Editing a minibinder against a methyltransferase

The target is methylated-DNA--protein-cysteine methyltransferase from Alphaproteobacteria.

Target sequence: MNVCITWFSLPSPVGVLTVYAINNALSALEWGRAPKCKKKPAKVLSGAYEQLEAYFTHKRRHFDLNLAPAGTQFQISVWKAIDKVPYGETRTYGYIAKKLKSSARAVGTACAYNPLPIIIPCHRILGSGGQMTGYSGGAGVETKAQLLHLEGVNLV

Starting binder: MNKEKIEKLKKIFEKLQKISPQDPKAIKLFKETMEVVEELVKEVKNKELKEKLIEFLEDQKEIIKSLEKKFIHRFYKGLAALSSLIEVLEEN

Every structure and binding verdict here is a prediction from a modelled interface, not a measurement.

Round 1. Q: Which bin does the prediction put Ile86Leu in: stronger binder, weaker binder or no change? A: No change. Neither side chain at this helix 4 position makes lasting contact with the target, and the two are similarly sized and hydrophobic. Some contacts rearrange elsewhere, to no net effect. The starting binder remains the reference.

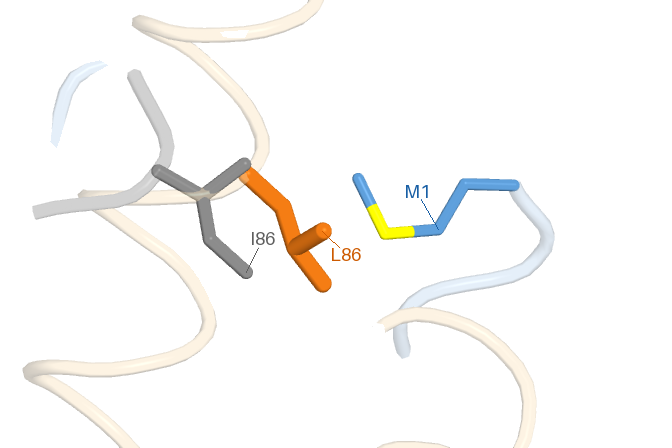
Ile86Leu is shown with target Met1, with the old side chain gray, the new one orange and target residues blue. Dashes in these pictures mark polar contacts in a single prediction; the text follows the consensus of the predictions, so the two can differ.

Round 2. Q: Suppose someone swapped in Glu87Lys. Would that be a predicted upgrade for binding? A: No, a large downgrade. Binder Glu87, on helix 4, lies against target Lys38 and forms a salt bridge with target Lys39. With lysine there, the binder has no reliable modelled placement. The likely reason is that an attraction to this positive loop has become a repulsion.

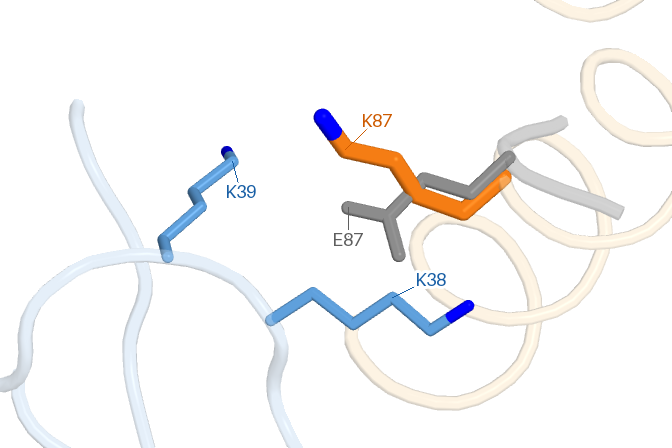
Glu87Lys is shown with target Lys38 and Lys39.

Round 3. Q: Is Leu79Trp expected to make a better or a worse binder? A: A worse binder. Leu79, on helix 4, rests against target Ile5. Tryptophan keeps that contact and reaches target Val3 and Ile22, but binder Ser83 loses touch with target Trp7. The bulky ring may keep the helix from settling, despite covering more hydrophobic surface.

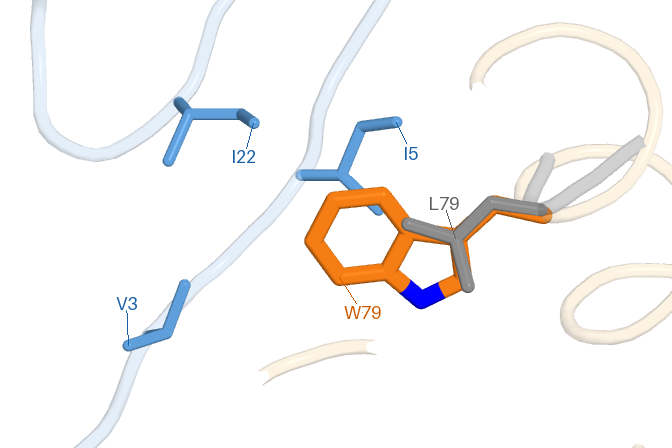
Leu79Trp is shown with target Val3, Ile5 and Ile22.

Round 4. Q: Does Gln22His give better predicted affinity than the reference has? A: No, about equal affinity. Glutamine and histidine at this binder loop position both lie against target Gly71. One polar side chain appears to serve as well as the other there, and the reference stays.

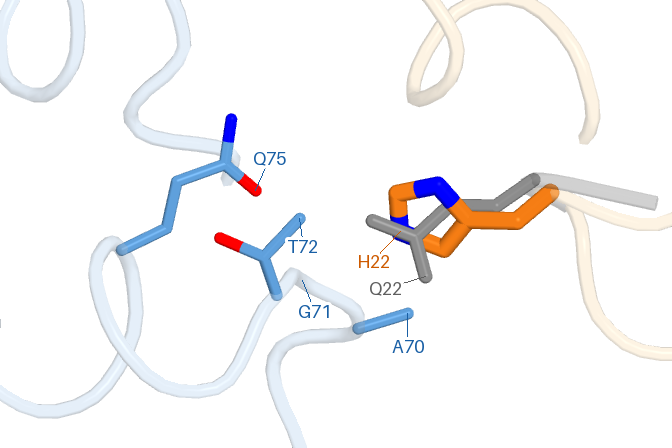
Gln22His is shown with target Ala70, Gly71, Thr72 and Gln75.

Round 5. Q: Would dropping Ala80Pro+Ser83Phe from the panel mean missing a better binder? A: No, predicted binding declines sharply. On helix 4, Ala80 sits against target Trp7 and Tyr20; proline keeps these contacts and adds target Ala34. Phe83 meets target Pro35 and Lys38, giving up serine's contact with target Trp7 and hydrogen bond to target Lys39. The binder shifts, and its Phe13 leaves target Ile5. A mid-helix proline could distort the backbone and phenylalanine could crowd the interface, but their effects cannot be separated.

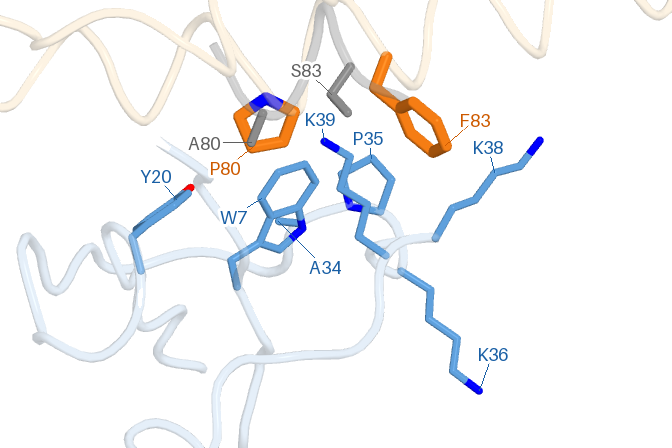
Ala80Pro+Ser83Phe is shown with target Trp7, Tyr20, Ala34, Pro35, Lys38 and Lys39.

Round 6. Q: Could Glu14Met+Pro21Tyr give the binder a tighter hold on the target? A: No, the predicted hold stays similar. On helix 1, Met14 only grazes target Asn2, where glutamate had no regular partner. In the binder's loop, Tyr21 keeps proline's contact with target Ala70, reaches target Pro115 and hydrogen-bonds to the backbone of target Tyr113. Binder Gln22 leaves target Gly71 to hydrogen-bond with target Gln75. Binder Gln22 and Ile72 also replace Lys70 and Phe71 against target Tyr113. The gains and losses seem to balance, and neither edit is kept.

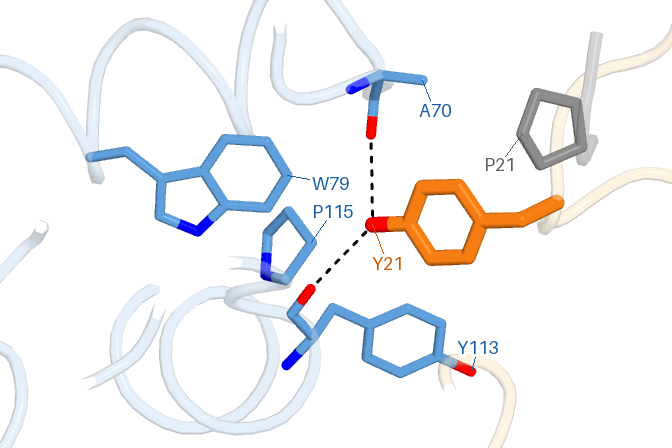
Pro21Tyr is shown with target Ala70, Trp79, Tyr113 and Pro115.

Round 7. Q: Where does Pro21Tyr+Phe71Val fall: stronger binder, weaker binder or no change? A: No change is predicted. Binder Tyr21 again hydrogen-bonds to the backbone of target Tyr113, and lies against that residue and target Pro115 instead of target Ala70. On helix 4, the smaller Val71 loses phenylalanine's contact with target Tyr113. The binder shifts and its Gln22 also meets Tyr113, suggesting that several arrangements can cover this aromatic residue comparably well.

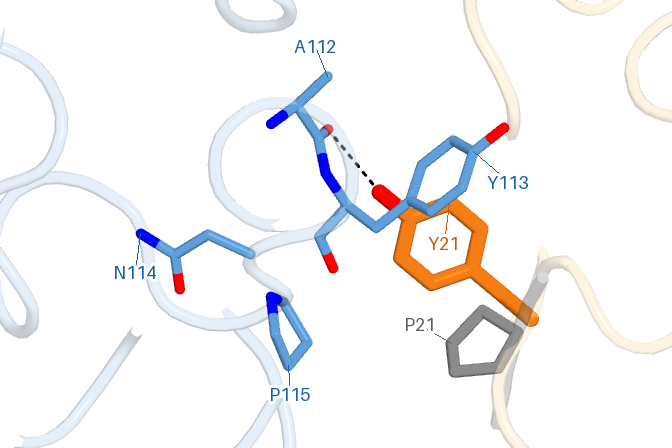
Pro21Tyr is shown with target Ala112, Tyr113, Asn114 and Pro115, the old binder laid onto the new pose.

Round 8. Q: If Tyr76Arg were swapped in, would predicted binding get an upgrade? A: No, a severe downgrade. Tyr76, on helix 4, nestles among target Ile5, Tyr20, Ile22, Ser27 and Ala28. With arginine, no dependable binding arrangement emerges. This largely hydrophobic patch probably suits a flat aromatic ring much better than a flexible, charged side chain.

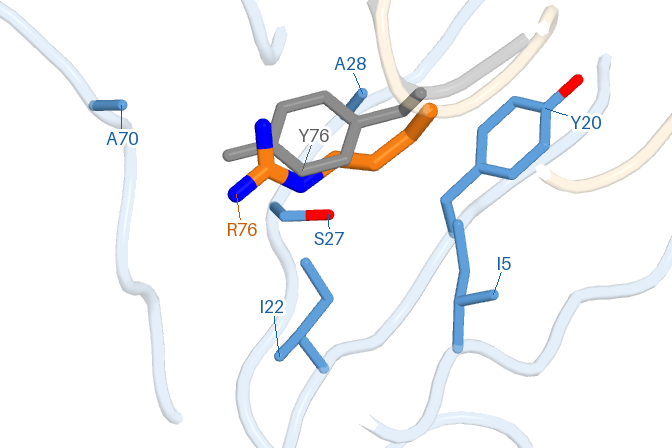
Tyr76Arg is shown with target Ile5, Tyr20, Ile22, Ser27 and Ala28.

Round 9. Q: Does Leu79Ala turn this into a better or a worse binder? A: A worse binder, by prediction. Alanine only brushes target Ile5, which leucine covered, and binder Ser83 again loses target Trp7. Near the start of the same helix, binder Lys69 gains a backbone hydrogen bond to target Tyr113 while binder Lys70 loses contact with it. Since both alanine and tryptophan fall short, position 79 seems to need a medium-sized hydrophobic side chain.

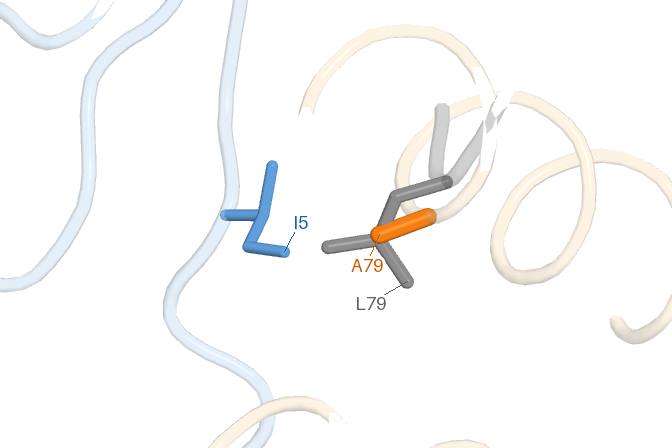
Leu79Ala is shown with target Ile5.

Round 10. Q: Is Glu68Pro expected to have better affinity than the reference? A: Yes, much better affinity. Neither residue at this helix 4 position has a sustained target contact. Elsewhere, binder Gln22 hydrogen-bonds to target Gln75 and joins binder Ile72 against target Tyr113. Binder Pro21, Gln22 and Lys70 release target Ala70, Gly71 and Tyr113, respectively. Much the same rearrangement brought no benefit in round 6, so contacts alone do not explain the gain. Proline's rigid backbone may help set the helix's position. This design becomes the reference.

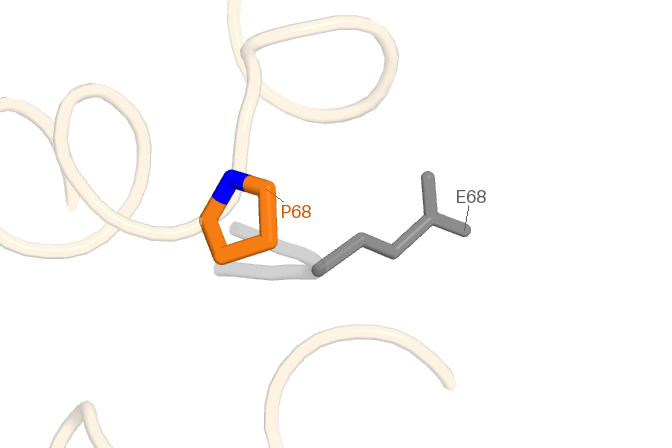
Glu68Pro is shown, with no target residue near enough to be drawn.

Round 11. Q: Would leaving Ser84Val+Glu87Asp off the panel mean missing a better binder? A: Yes, keep it; it is predicted to bind better. On helix 4, Ser84 only skimmed target Trp7, Pro35 and Lys36, whereas valine sits firmly against Trp7. The shorter Asp87 preserves the salt bridge to target Lys39, although binder Ser83 loses its hydrogen bond to that lysine. Better hydrophobic cover of the tryptophan is a plausible cause, but neither edit is tested alone. Both join Pro68 in the new reference.

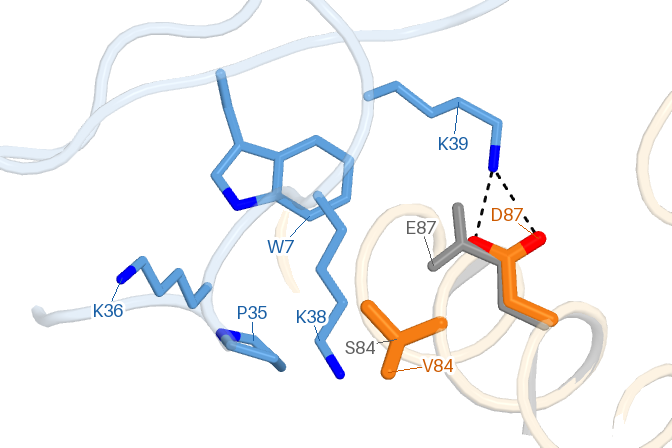
Ser84Val+Glu87Asp is shown with target Trp7, Pro35, Lys36, Lys38 and Lys39.

Round 12. Q: Might Lys18Leu+Tyr76Gln tighten the binder's hold? A: No, the modelled hold is far looser. On helix 1, Leu18 meets target Val3, where lysine had no stable contact. Binder Gln76 retains tyrosine's contacts with target Tyr20 and Ala28 and its backbone hydrogen bond to target Glu30, and its side chain now touches Glu30 instead of target Ser27. Losing the aromatic ring is a likely cause, consistent with round 8, though Leu18 may contribute.

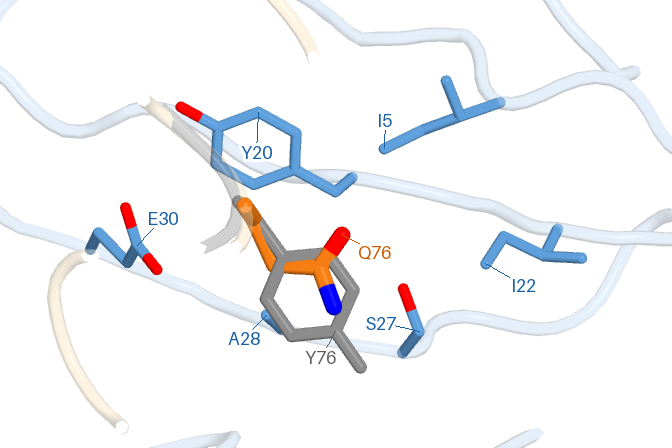
Tyr76Gln is shown with target Ile5, Tyr20, Ile22, Ser27, Ala28 and Glu30.

Round 13. Q: Does Val88Asp belong under stronger binder, weaker binder or no change? A: No change in predicted binding. Valine at this helix 4 position has no persistent target partner, while aspartate forms a salt bridge with target Lys38. An exposed charge pair may gain little over contact with water. The edit is not carried forward.

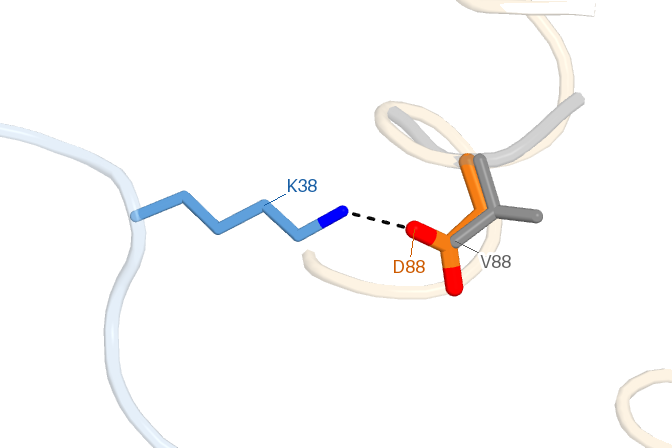
Val88Asp is shown with target Lys38.

Round 14. Q: Suppose Gln17Glu went in. Would that upgrade binding? A: No, it is a predicted downgrade. Gln17, on helix 1, hydrogen-bonds to the backbone of target Val3 and Ile5. Glutamate keeps the bond to Ile5 but merely rests against Val3. Binder His73 also loses target Tyr113, while binder Ser83 regains its hydrogen bond to target Lys39. Glutamine's amide can both donate and accept hydrogen bonds, which probably suits this backbone better than a carboxylate that only accepts.

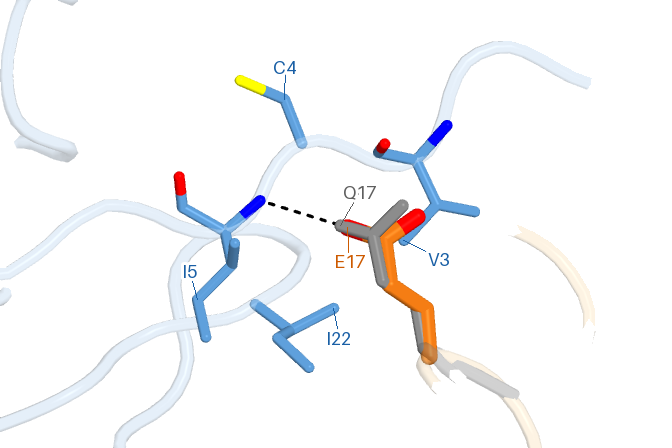
Gln17Glu is shown with target Val3, Cys4, Ile5 and Ile22.

Round 15. Q: Would Ala80Gly make the binder better or worse? A: Far worse, in the prediction. Binder Ala80 sits against target Trp7, whereas glycine only glances off target Ile5, and the binder adopts a different placement. Removing the methyl group probably costs both a snug contact and some helix stability.

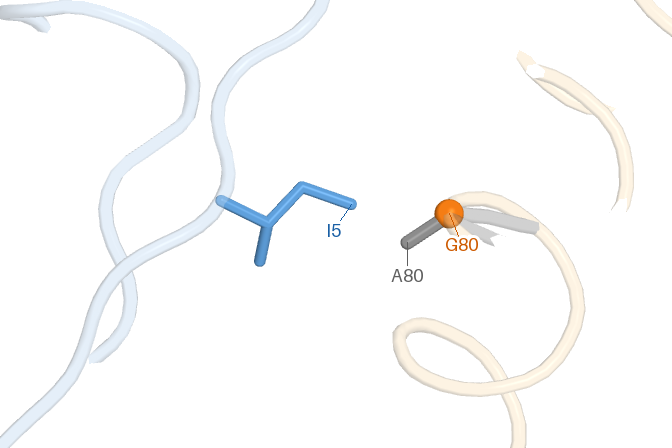
Ala80Gly is shown with target Ile5, the old binder laid onto the new pose.

Round 16. Q: Does Ala80Val+Asp87Glu beat the reference on computed affinity? A: No, the affinity is much poorer. Binder Val80 touches target Tyr20 as well as Trp7, but Glu87 only grazes target Lys38 and Lys39, and the salt bridge is gone. Binder His73 loses its hydrogen bond to the backbone of target Ala112 and its contacts with target Tyr113 and Ser136. New contacts from binder Pro21, Ile72 and Ser83 do not compensate. Glu87 formed the salt bridge in earlier designs, so the bulkier valine may be displacing the helix, though the pair leaves that unproven.

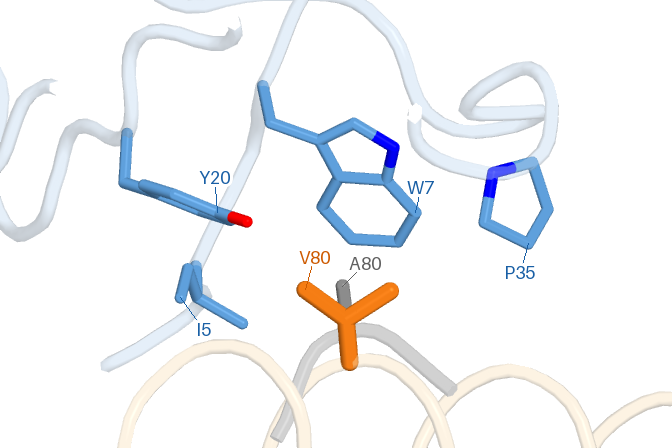
Ala80Val is shown with target Ile5, Trp7, Tyr20 and Pro35.

Round 17. Q: If Ser20Gln were dropped from the panel, would a better binder be missed? A: No, predicted binding declines. Ser20, in the binder's loop, lightly touches target Ala70, and the longer glutamine makes fuller contact with it. The contacts do not account for the decline, and the reference stays.

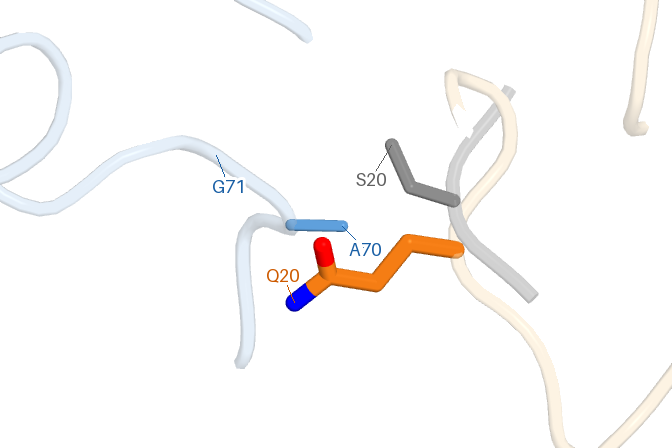
Ser20Gln is shown with target Ala70 and Gly71.

The best design overall is that of round 11, carrying Glu68Pro+Ser84Val+Glu87Asp. It is predicted to bind far better than the starting binder, with a confidently modelled interface.

Final binder: MNKEKIEKLKKIFEKLQKISPQDPKAIKLFKETMEVVEELVKEVKNKELKEKLIEFLEDQKEIIKSLPKKFIHRFYKGLAALSVLIDVLEEN

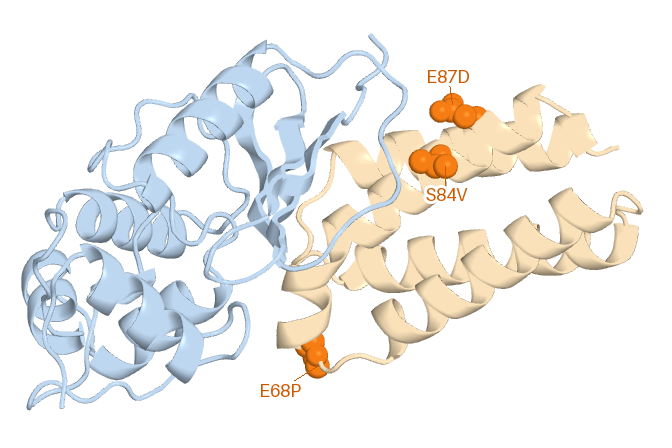
The whole final complex is shown with the target pale blue, the binder pale orange and the side chains that differ from the start as orange spheres.

For this target, the predictions favor an interface carried by helix 4, with closely fitted side chains. Binder position 76 appears to need an aromatic ring against target Tyr20, Ser27 and Ala28. Position 79 suits a medium hydrophobic residue such as leucine against target Ile5. Target Trp7 is covered by the binder's small Ala80 and Ser83 together with Val84. Position 87 needs a negative charge facing target Lys39, with aspartate favored when introduced alongside Val84.

Proline is favored at binder position 68, although it makes no steady contact. Nearby, binder Ile72 and His73 join the loop residue Gln22 around target Tyr113, with Gln22 hydrogen-bonding to target Gln75. On helix 1, Phe13 covers target Ile5, and position 17 prefers a neutral amide that pairs with the target's backbone.

The predictions argue against a positive charge at binder position 87, replacing the ring at 76, a much larger or smaller residue at 79, glycine at 80, glutamate at 17 and glutamine at 20. Proline and valine at 80 are also suspect, though each is tried only with another edit. Extra contacts or an added salt bridge at the edge do not by themselves improve predicted binding.